# Editing a minibinder against a Bacillota Se/S carrier-like protein

The target was a putative Se/S carrier protein-like domain-containing protein from Bacillota.

Target sequence: MNLDSYYVATFYSTNYALKCEKILKTKNLNIKLIPVPRQVSSNCGLAARFSPECLSIFLDLCKEGTIEVEGVYSVEKDGKSLTFTELDLT

Starting binder: SPPLSPGELAELKKNFKILAKVNEDDPDEAIEDNLEIAVADGLADLYADLLIENFPKQKKYVEKKKKELEAAADSG

Predicted structure:
């Protein structure tokens, strides 16, 4: 992994996360389910990781109601640690 | 980070089984992504064990990436 930044979406439940993964796979978007990082507060222990080129399409799908997320975070690698910044989706 | 309770560990194990299923086509990337988070959370040993359990063919890759990510964390 050599990306300096990426995004993590959190979900209200495991069912939302699995639905999101299934839908995005049918649209050929490269996302990966991961355990939610402990630095992020979430109701669900699964999150979705995706690269910056996917952000616009991901947010469009959220806006149209195709997928539903609890929150979206930008992630930056800072040496040994990761910094999570929640995006304002309003 | 606080240690995982037995309930948290059970849920994590359940989630790793789900992650292995959904990532079966590209296990090396999933392994690296999870280990990166694990090193940041101080859980590298636990996550490596769970990854080996769920991606047994990738055991050597997990061990290699864990060492690489921990060494990078030490150097800063």
């Amino acid at each position: 992994m050599n990306l300096d930044s990426y995004y993590v979406a959190t979900f209200y439940s495991t069912n939302y996360a699995l639905k999101c993964e299934k839908i995005l796979k049918t649209k050929n978007l490269n996302i990966k389910l991961i355990p939610v990082p402990r630095q992020v507060s979430s109701n669900c222990g699964l999150a979705a990781r995706f690269s910056p080129e996917c952000l616009s399409i991901f947010l469009d799908l959220c806006k149209e109601g195709t997928i539903e997320v609890e929150g979206v975070y930008s992630v930056e690698k800072d040496g040994k640690s990761l910094t999570f910044t929640e995006l304002d989706l309003t | 980070s606080p240690p995982l309770s037995p309930g948290e560990l059970a849920e994590l194990k359940k989630n790793f089984k789900i992650l292995a299923k959904v990532n079966e086509d590209d296990p090396d990337e999933a392994i690296e992504d999870n280990l990166e988070i694990a090193v940041a959370d101080g859980l590298a040993d636990l996550y490596a064990d769970l990854l080996i359990e769920n991606f047994p063919k990738q055991k050597k890759y997990v061990e290699k990436k864990k060492k690489e990510l921990e060494a990078a964390a030490d150097s800063g």

Every structure and binding outcome below came from a prediction, and none was measured.

1. Judged against the starting design, V22M/E29S conferred no change in predicted binding. On the binder's first helix, V22 had rested against target E21 and made a backbone hydrogen bond to target K25, while E29, on the second helix, had leaned on target K32. Both replacements only grazed the target, suggesting that these contacts were dispensable. Neither edit was kept.

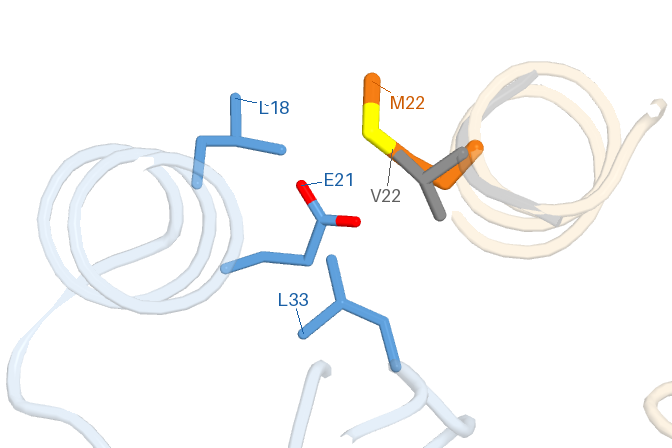
V22M beside target L18, E21 and L33, with the old side chain in gray, the new one in orange and target residues in blue. These views use one predicted model apiece and draw its polar contacts as dashes; the description keeps to bonds found in a majority of the models.

2. By the model's reckoning, the S1D/P2D mutant was as good a binder as the starting design, which stayed in place. In the binder's opening loop, D1 lost the serine's faint contact with target R38, and D2 kept the proline's backbone hydrogen bond to it. Extra negative charge near this arginine brought no apparent gain, perhaps because the chain end was mobile.

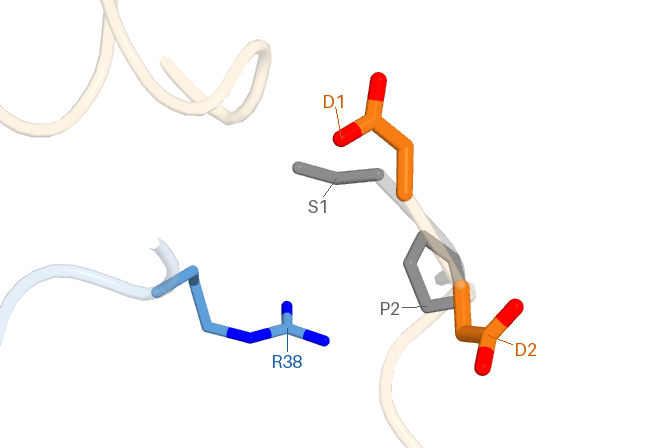
S1D and P2D near target R38.

3. When L12F/I18N went into the binder, predicted affinity fell sharply. On the first helix, L12 had packed against target P35 and I18 against target L46. The mutant could not be placed reliably, so its contacts were unknown. A bulkier ring may have crowded the proline, or a polar amide may have suited the leucine poorly.

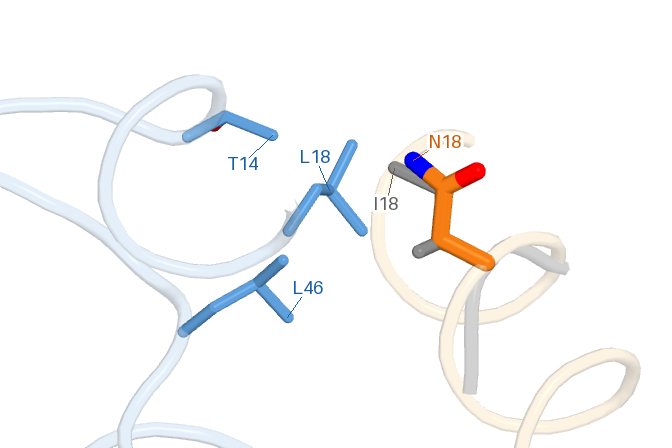
I18N with target T14, L18 and L46.

4. Compared with the starting design, S1G/D41E left computed binding about the same and was not kept. Binder G1 made no lasting contact. On the second helix, E41 preserved the aspartate's hydrogen bond to the backbone of target R38 but packed against target P37 instead. Target R38 also lost its contact with binder L43 and gained a salt bridge to binder E8. Either acid seemed able to reach that backbone.

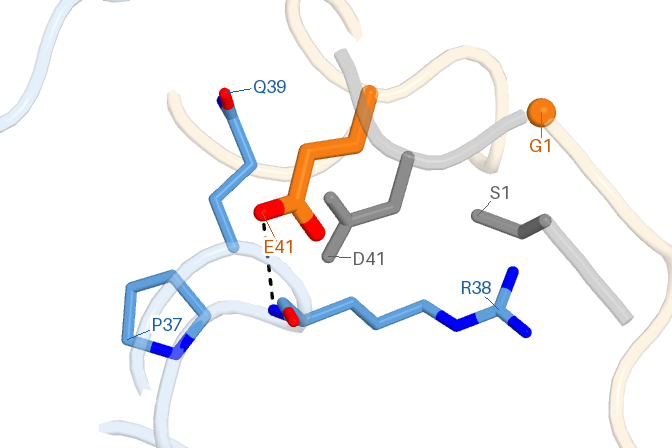
D41E and S1G with target P37, R38 and Q39.

5. The model rated the V22A/G76Q mutant level with the starting design, which again stayed. The smaller A22 only brushed target E21 and K25, and nearby binder L19 lost contact with target L33. At the binder's far end, Q76 gave up a fleeting touch on target K80. Neither edited site appeared to carry much of the interface.

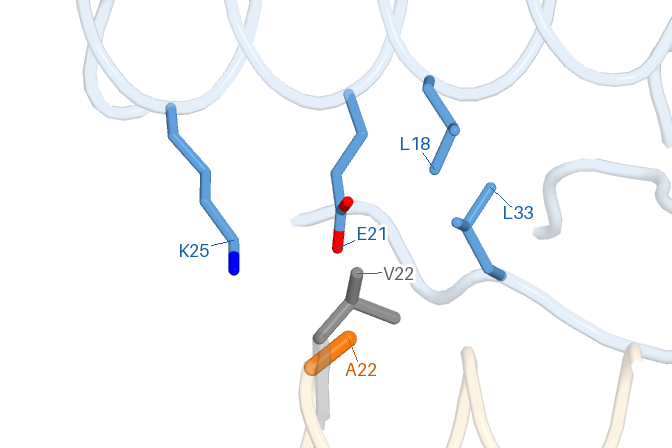
V22A with target L18, E21, K25 and L33.

6. With L19D/A72D in the binder, expected affinity fell, and no dependable pose emerged. L19 had reached from the first helix into a hydrophobic patch of target L33, I34, P35 and L46, whereas A72, on the fourth helix, had no stable contact. The cost of burying a charge in that patch was the likelier cause, though the edits were not tested separately.

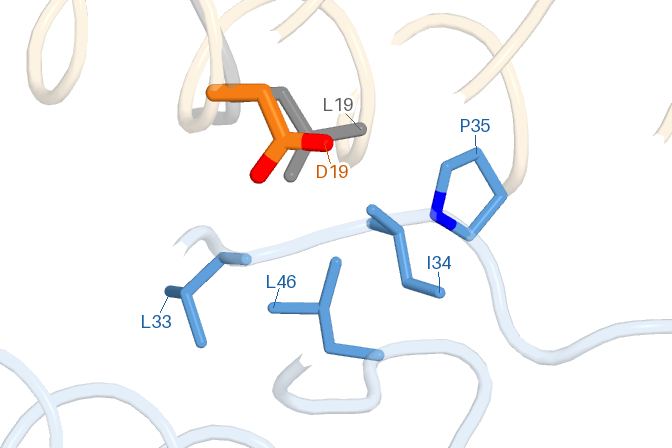
L19D, laid onto the earlier design's pose, with target L33, I34, P35 and L46.

7. Judged against the starting design, N15D/D74A conferred diminished predicted binding. N15, on the first helix, had lain against target L46, and D74, on the fourth, had only skimmed target K80. The mutant's placement was uncertain, and the old contacts did not reveal which edit was responsible.

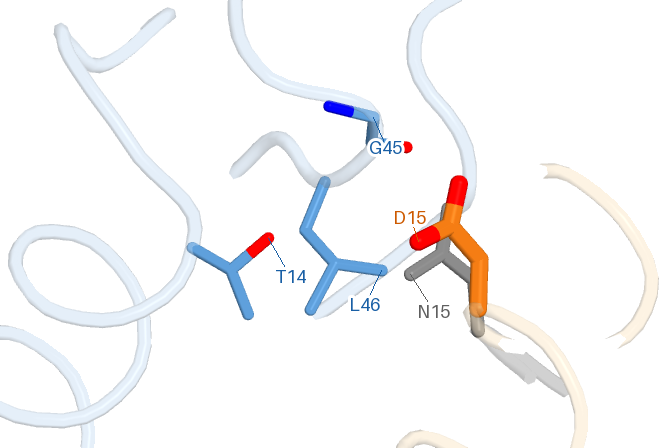
N15D with target T14, G45 and L46.

8. By the model's reckoning, the D33G/L43A mutant bound about as well as the starting design, and it was set aside. On the second helix, G33 lost the aspartate's salt bridge to target R49, and on the third, A43 no longer reached target R38. Both contacts looked expendable, a reminder that a salt bridge may gain little more than it costs to strip water from its charges.

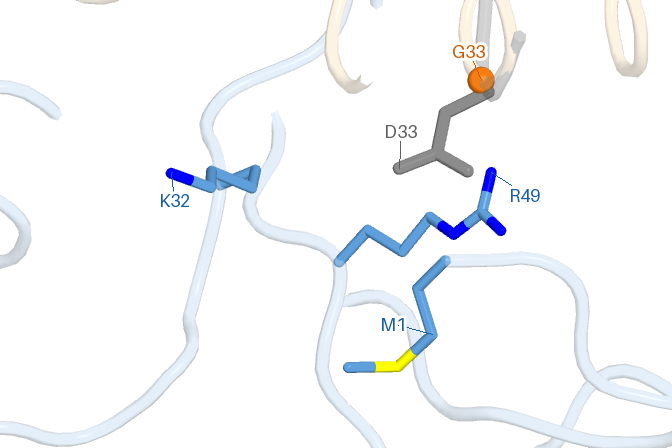
D33G with target M1, K32 and R49.

9. Putting N23Q/A40G into the binder lowered predicted affinity and left its pose unresolved. N23, on the first helix, had made only glancing contact with target K32 and L33, while A40, on the second, had sat against target L82. Glycine may have cost both that small hydrophobic contact and some helix stability, although the longer glutamine could also have contributed.

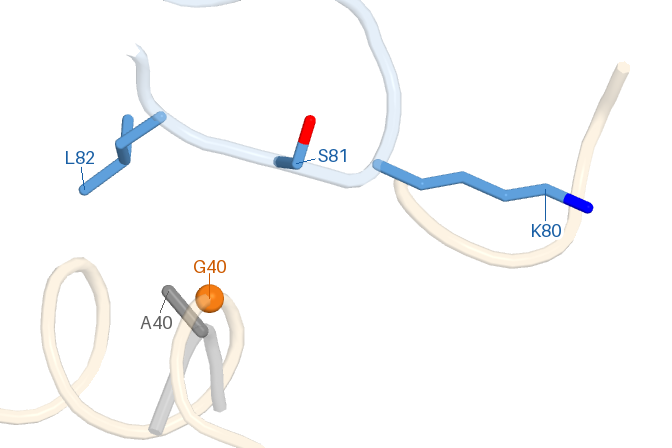
A40G with target K80, S81 and L82.

10. Compared with the starting design, V22A/D33N conferred improved binding in the prediction and became the best design so far. Binder A22 settled against target L33, where the valine had contacted target E21 and K25. Binder N33 stayed against target R49, trading the salt bridge for a hydrogen bond, and binder L19 lost its contacts with target L33 and I34. These exchanges did not clearly explain the gain, and neither edit could take the credit alone.

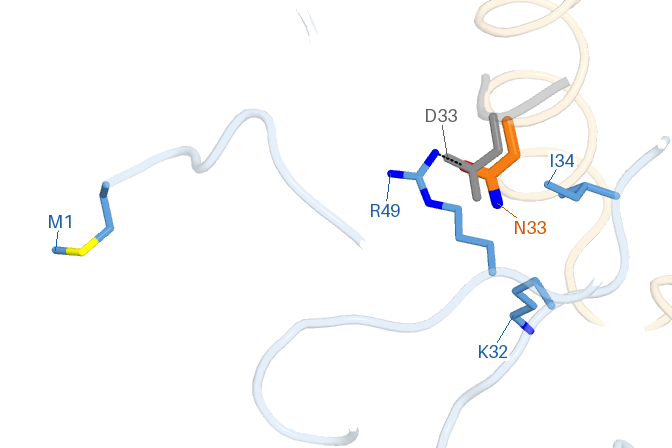
D33N with target K32, I34 and R49.

11. The model made the E36Q/D41K mutant a far weaker binder than the best design so far, with no trustworthy pose. On the second helix, E36 had formed salt bridges with target R49 and K77 and a hydrogen bond with target Y6, while D41 had bonded to the backbone of target R38. Removing both acids from this basic surface, and placing a lysine beside an arginine, plausibly spoiled the charge match.

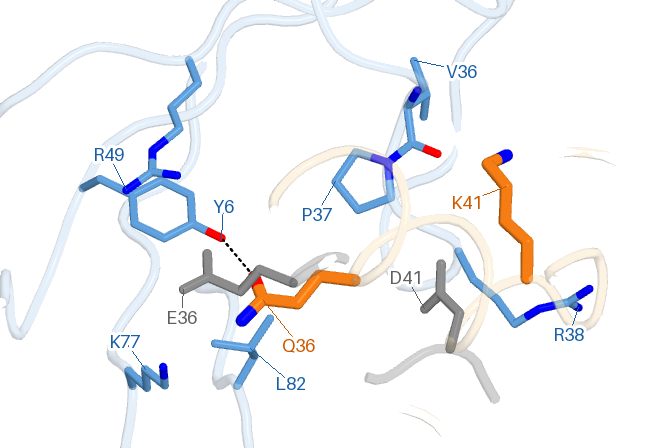
E36Q and D41K with target Y6, R38, R49 and K77.

12. When N33D/A73D went into the binder, predicted affinity held, and the edits were not kept. Binder D33 restored the salt bridge to target R49. On the fourth helix, D73 scarcely met target K80, where the alanine had packed, but binder E70 gained a backbone hydrogen bond to that lysine. The tie cautioned against crediting the earlier gain to N33 alone.

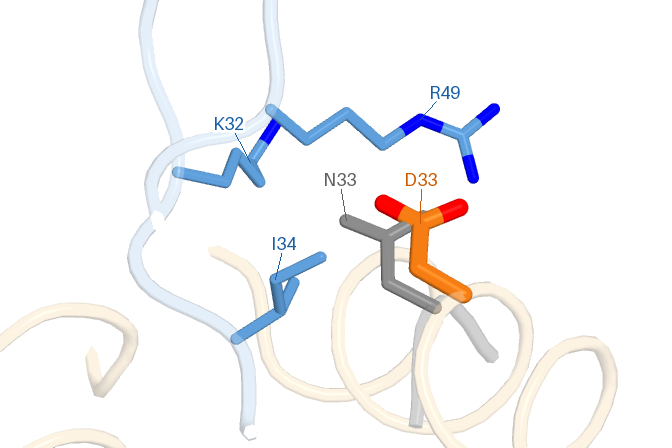
N33D with target K32, I34 and R49.

13. Judged against the best design so far, E36L/D41M greatly diminished computed binding, and the mutant could not be positioned with confidence. Leucine could not reproduce the polar bonds from binder E36 to target Y6, R49 and K77, and methionine was a poor substitute for binder D41 as a partner for the backbone of target R38. This face of the second helix appeared to need polar groups at one or both sites.

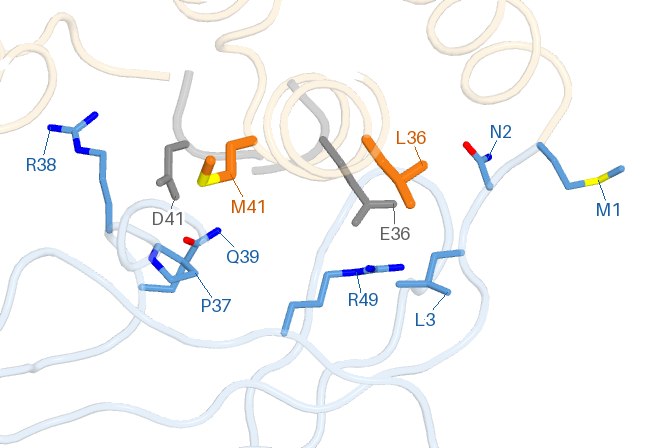
E36L and D41M with target P37, R38, Q39 and R49.

14. By the model's reckoning, the N15D/N34S mutant was a far stronger binder, and it became the best design so far. Binder D15 kept the contact with target L46 and added target G45. On the second helix, S34 lay against target P35 as the asparagine had, and binder L19 regained target I34. The smaller serine may have let the helices seat more snugly. Since N15D had also appeared in the weaker seventh mutant, aspartate there was no guarantee of improvement.

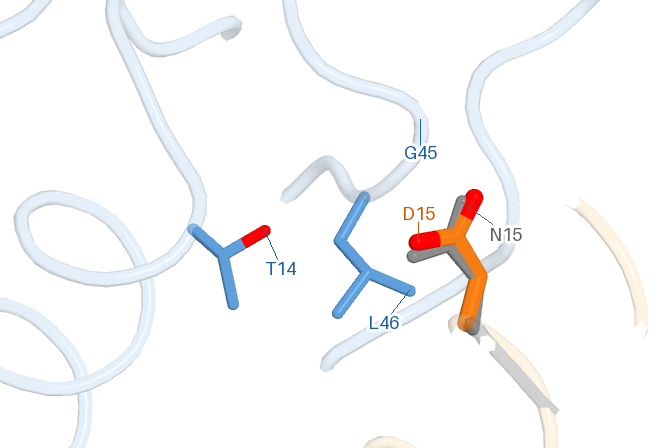
N15D beside target T14, G45 and L46.

15. With D15S/E36Q in the binder, expected affinity held, and the best design so far stayed unchanged. Binder S15 remained against target G45 and L46 and added a hydrogen bond to the backbone of target C44. Binder Q36 lost its salt bridges but hydrogen-bonded to target Y6 and R49 and still lay against target K77 and L82. A neutral polar residue could evidently serve here. That pointed to D41K as the larger problem in the eleventh mutant, although the backgrounds differed and S15 may have compensated.

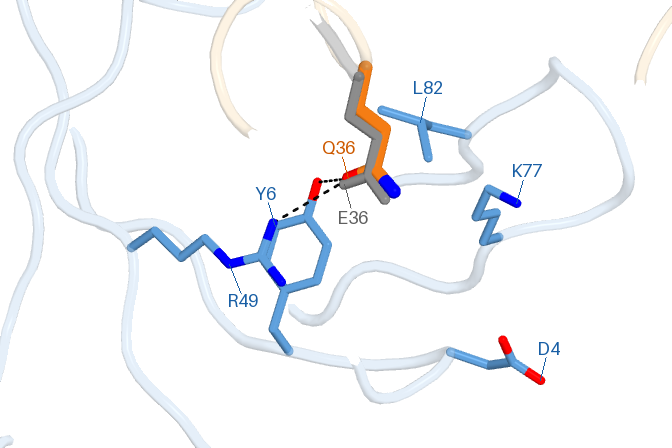
E36Q with target Y6, R49, K77 and L82.

16. Compared with the best design so far, A22V/A38G conferred improved predicted binding, and both edits were kept. Binder A22 had by now only grazed target E21, K25 and L33, whereas the restored valine packed against target L33. Position 38, on the binder's second helix, had no steady target contact before or after. The valine may have filled a gap, but an indirect effect of the glycine could not be excluded.

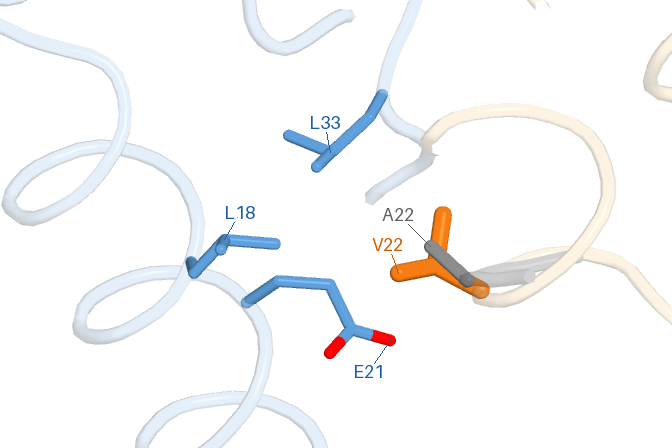
A22V with target L18, E21 and L33.

The sixteenth mutant was the best overall and was predicted to bind far better than the starting design, with a confidently modelled interface. It carried N15D/D33N/N34S/A38G, with position 22 back at its original valine.

Final binder: SPPLSPGELAELKKDFKILAKVNEDDPDEAIENSLEIGVADGLADLYADLLIENFPKQKKYVEKKKKELEAAADSG

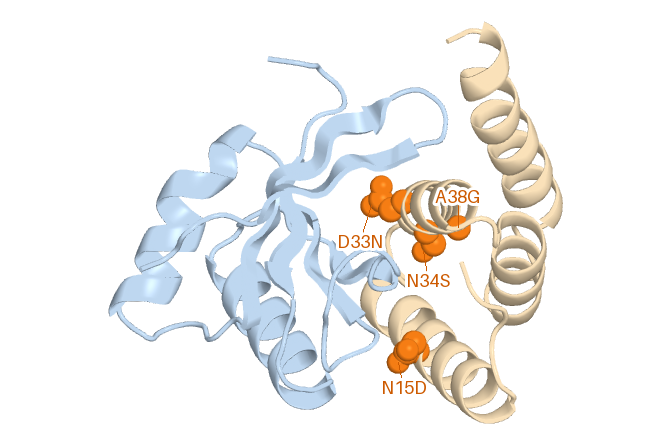
The final complex, with the target in pale blue, the binder in pale orange and side chains that differ from the start as orange spheres.

The predictions favored a binder that covered the target's hydrophobic patch of L33, I34, P35 and L46 with nonpolar side chains. Binder L19 lay at the center, supported by F16, I18, V22, I37 and Y47, while binder A40 met target L82. Around that core, they favored compact polar residues on the binder: aspartate or serine at 15, paired with serine at 34. Binder position 33 was forgiving, as were the chain ends.

Toward the target's basic residues, the predictions favored glutamate or glutamine at binder position 36, bonding to target Y6 and R49, and an acid at binder position 41, bonding to the backbone of target R38. The clearest thing to avoid was replacing both of those acids at once, with hydrophobic residues or with an amide and a lysine. Other risky binder changes, each seen only alongside a second edit, included a charge at 19, a polar residue at 18, extra bulk at 12 and glycine at 40.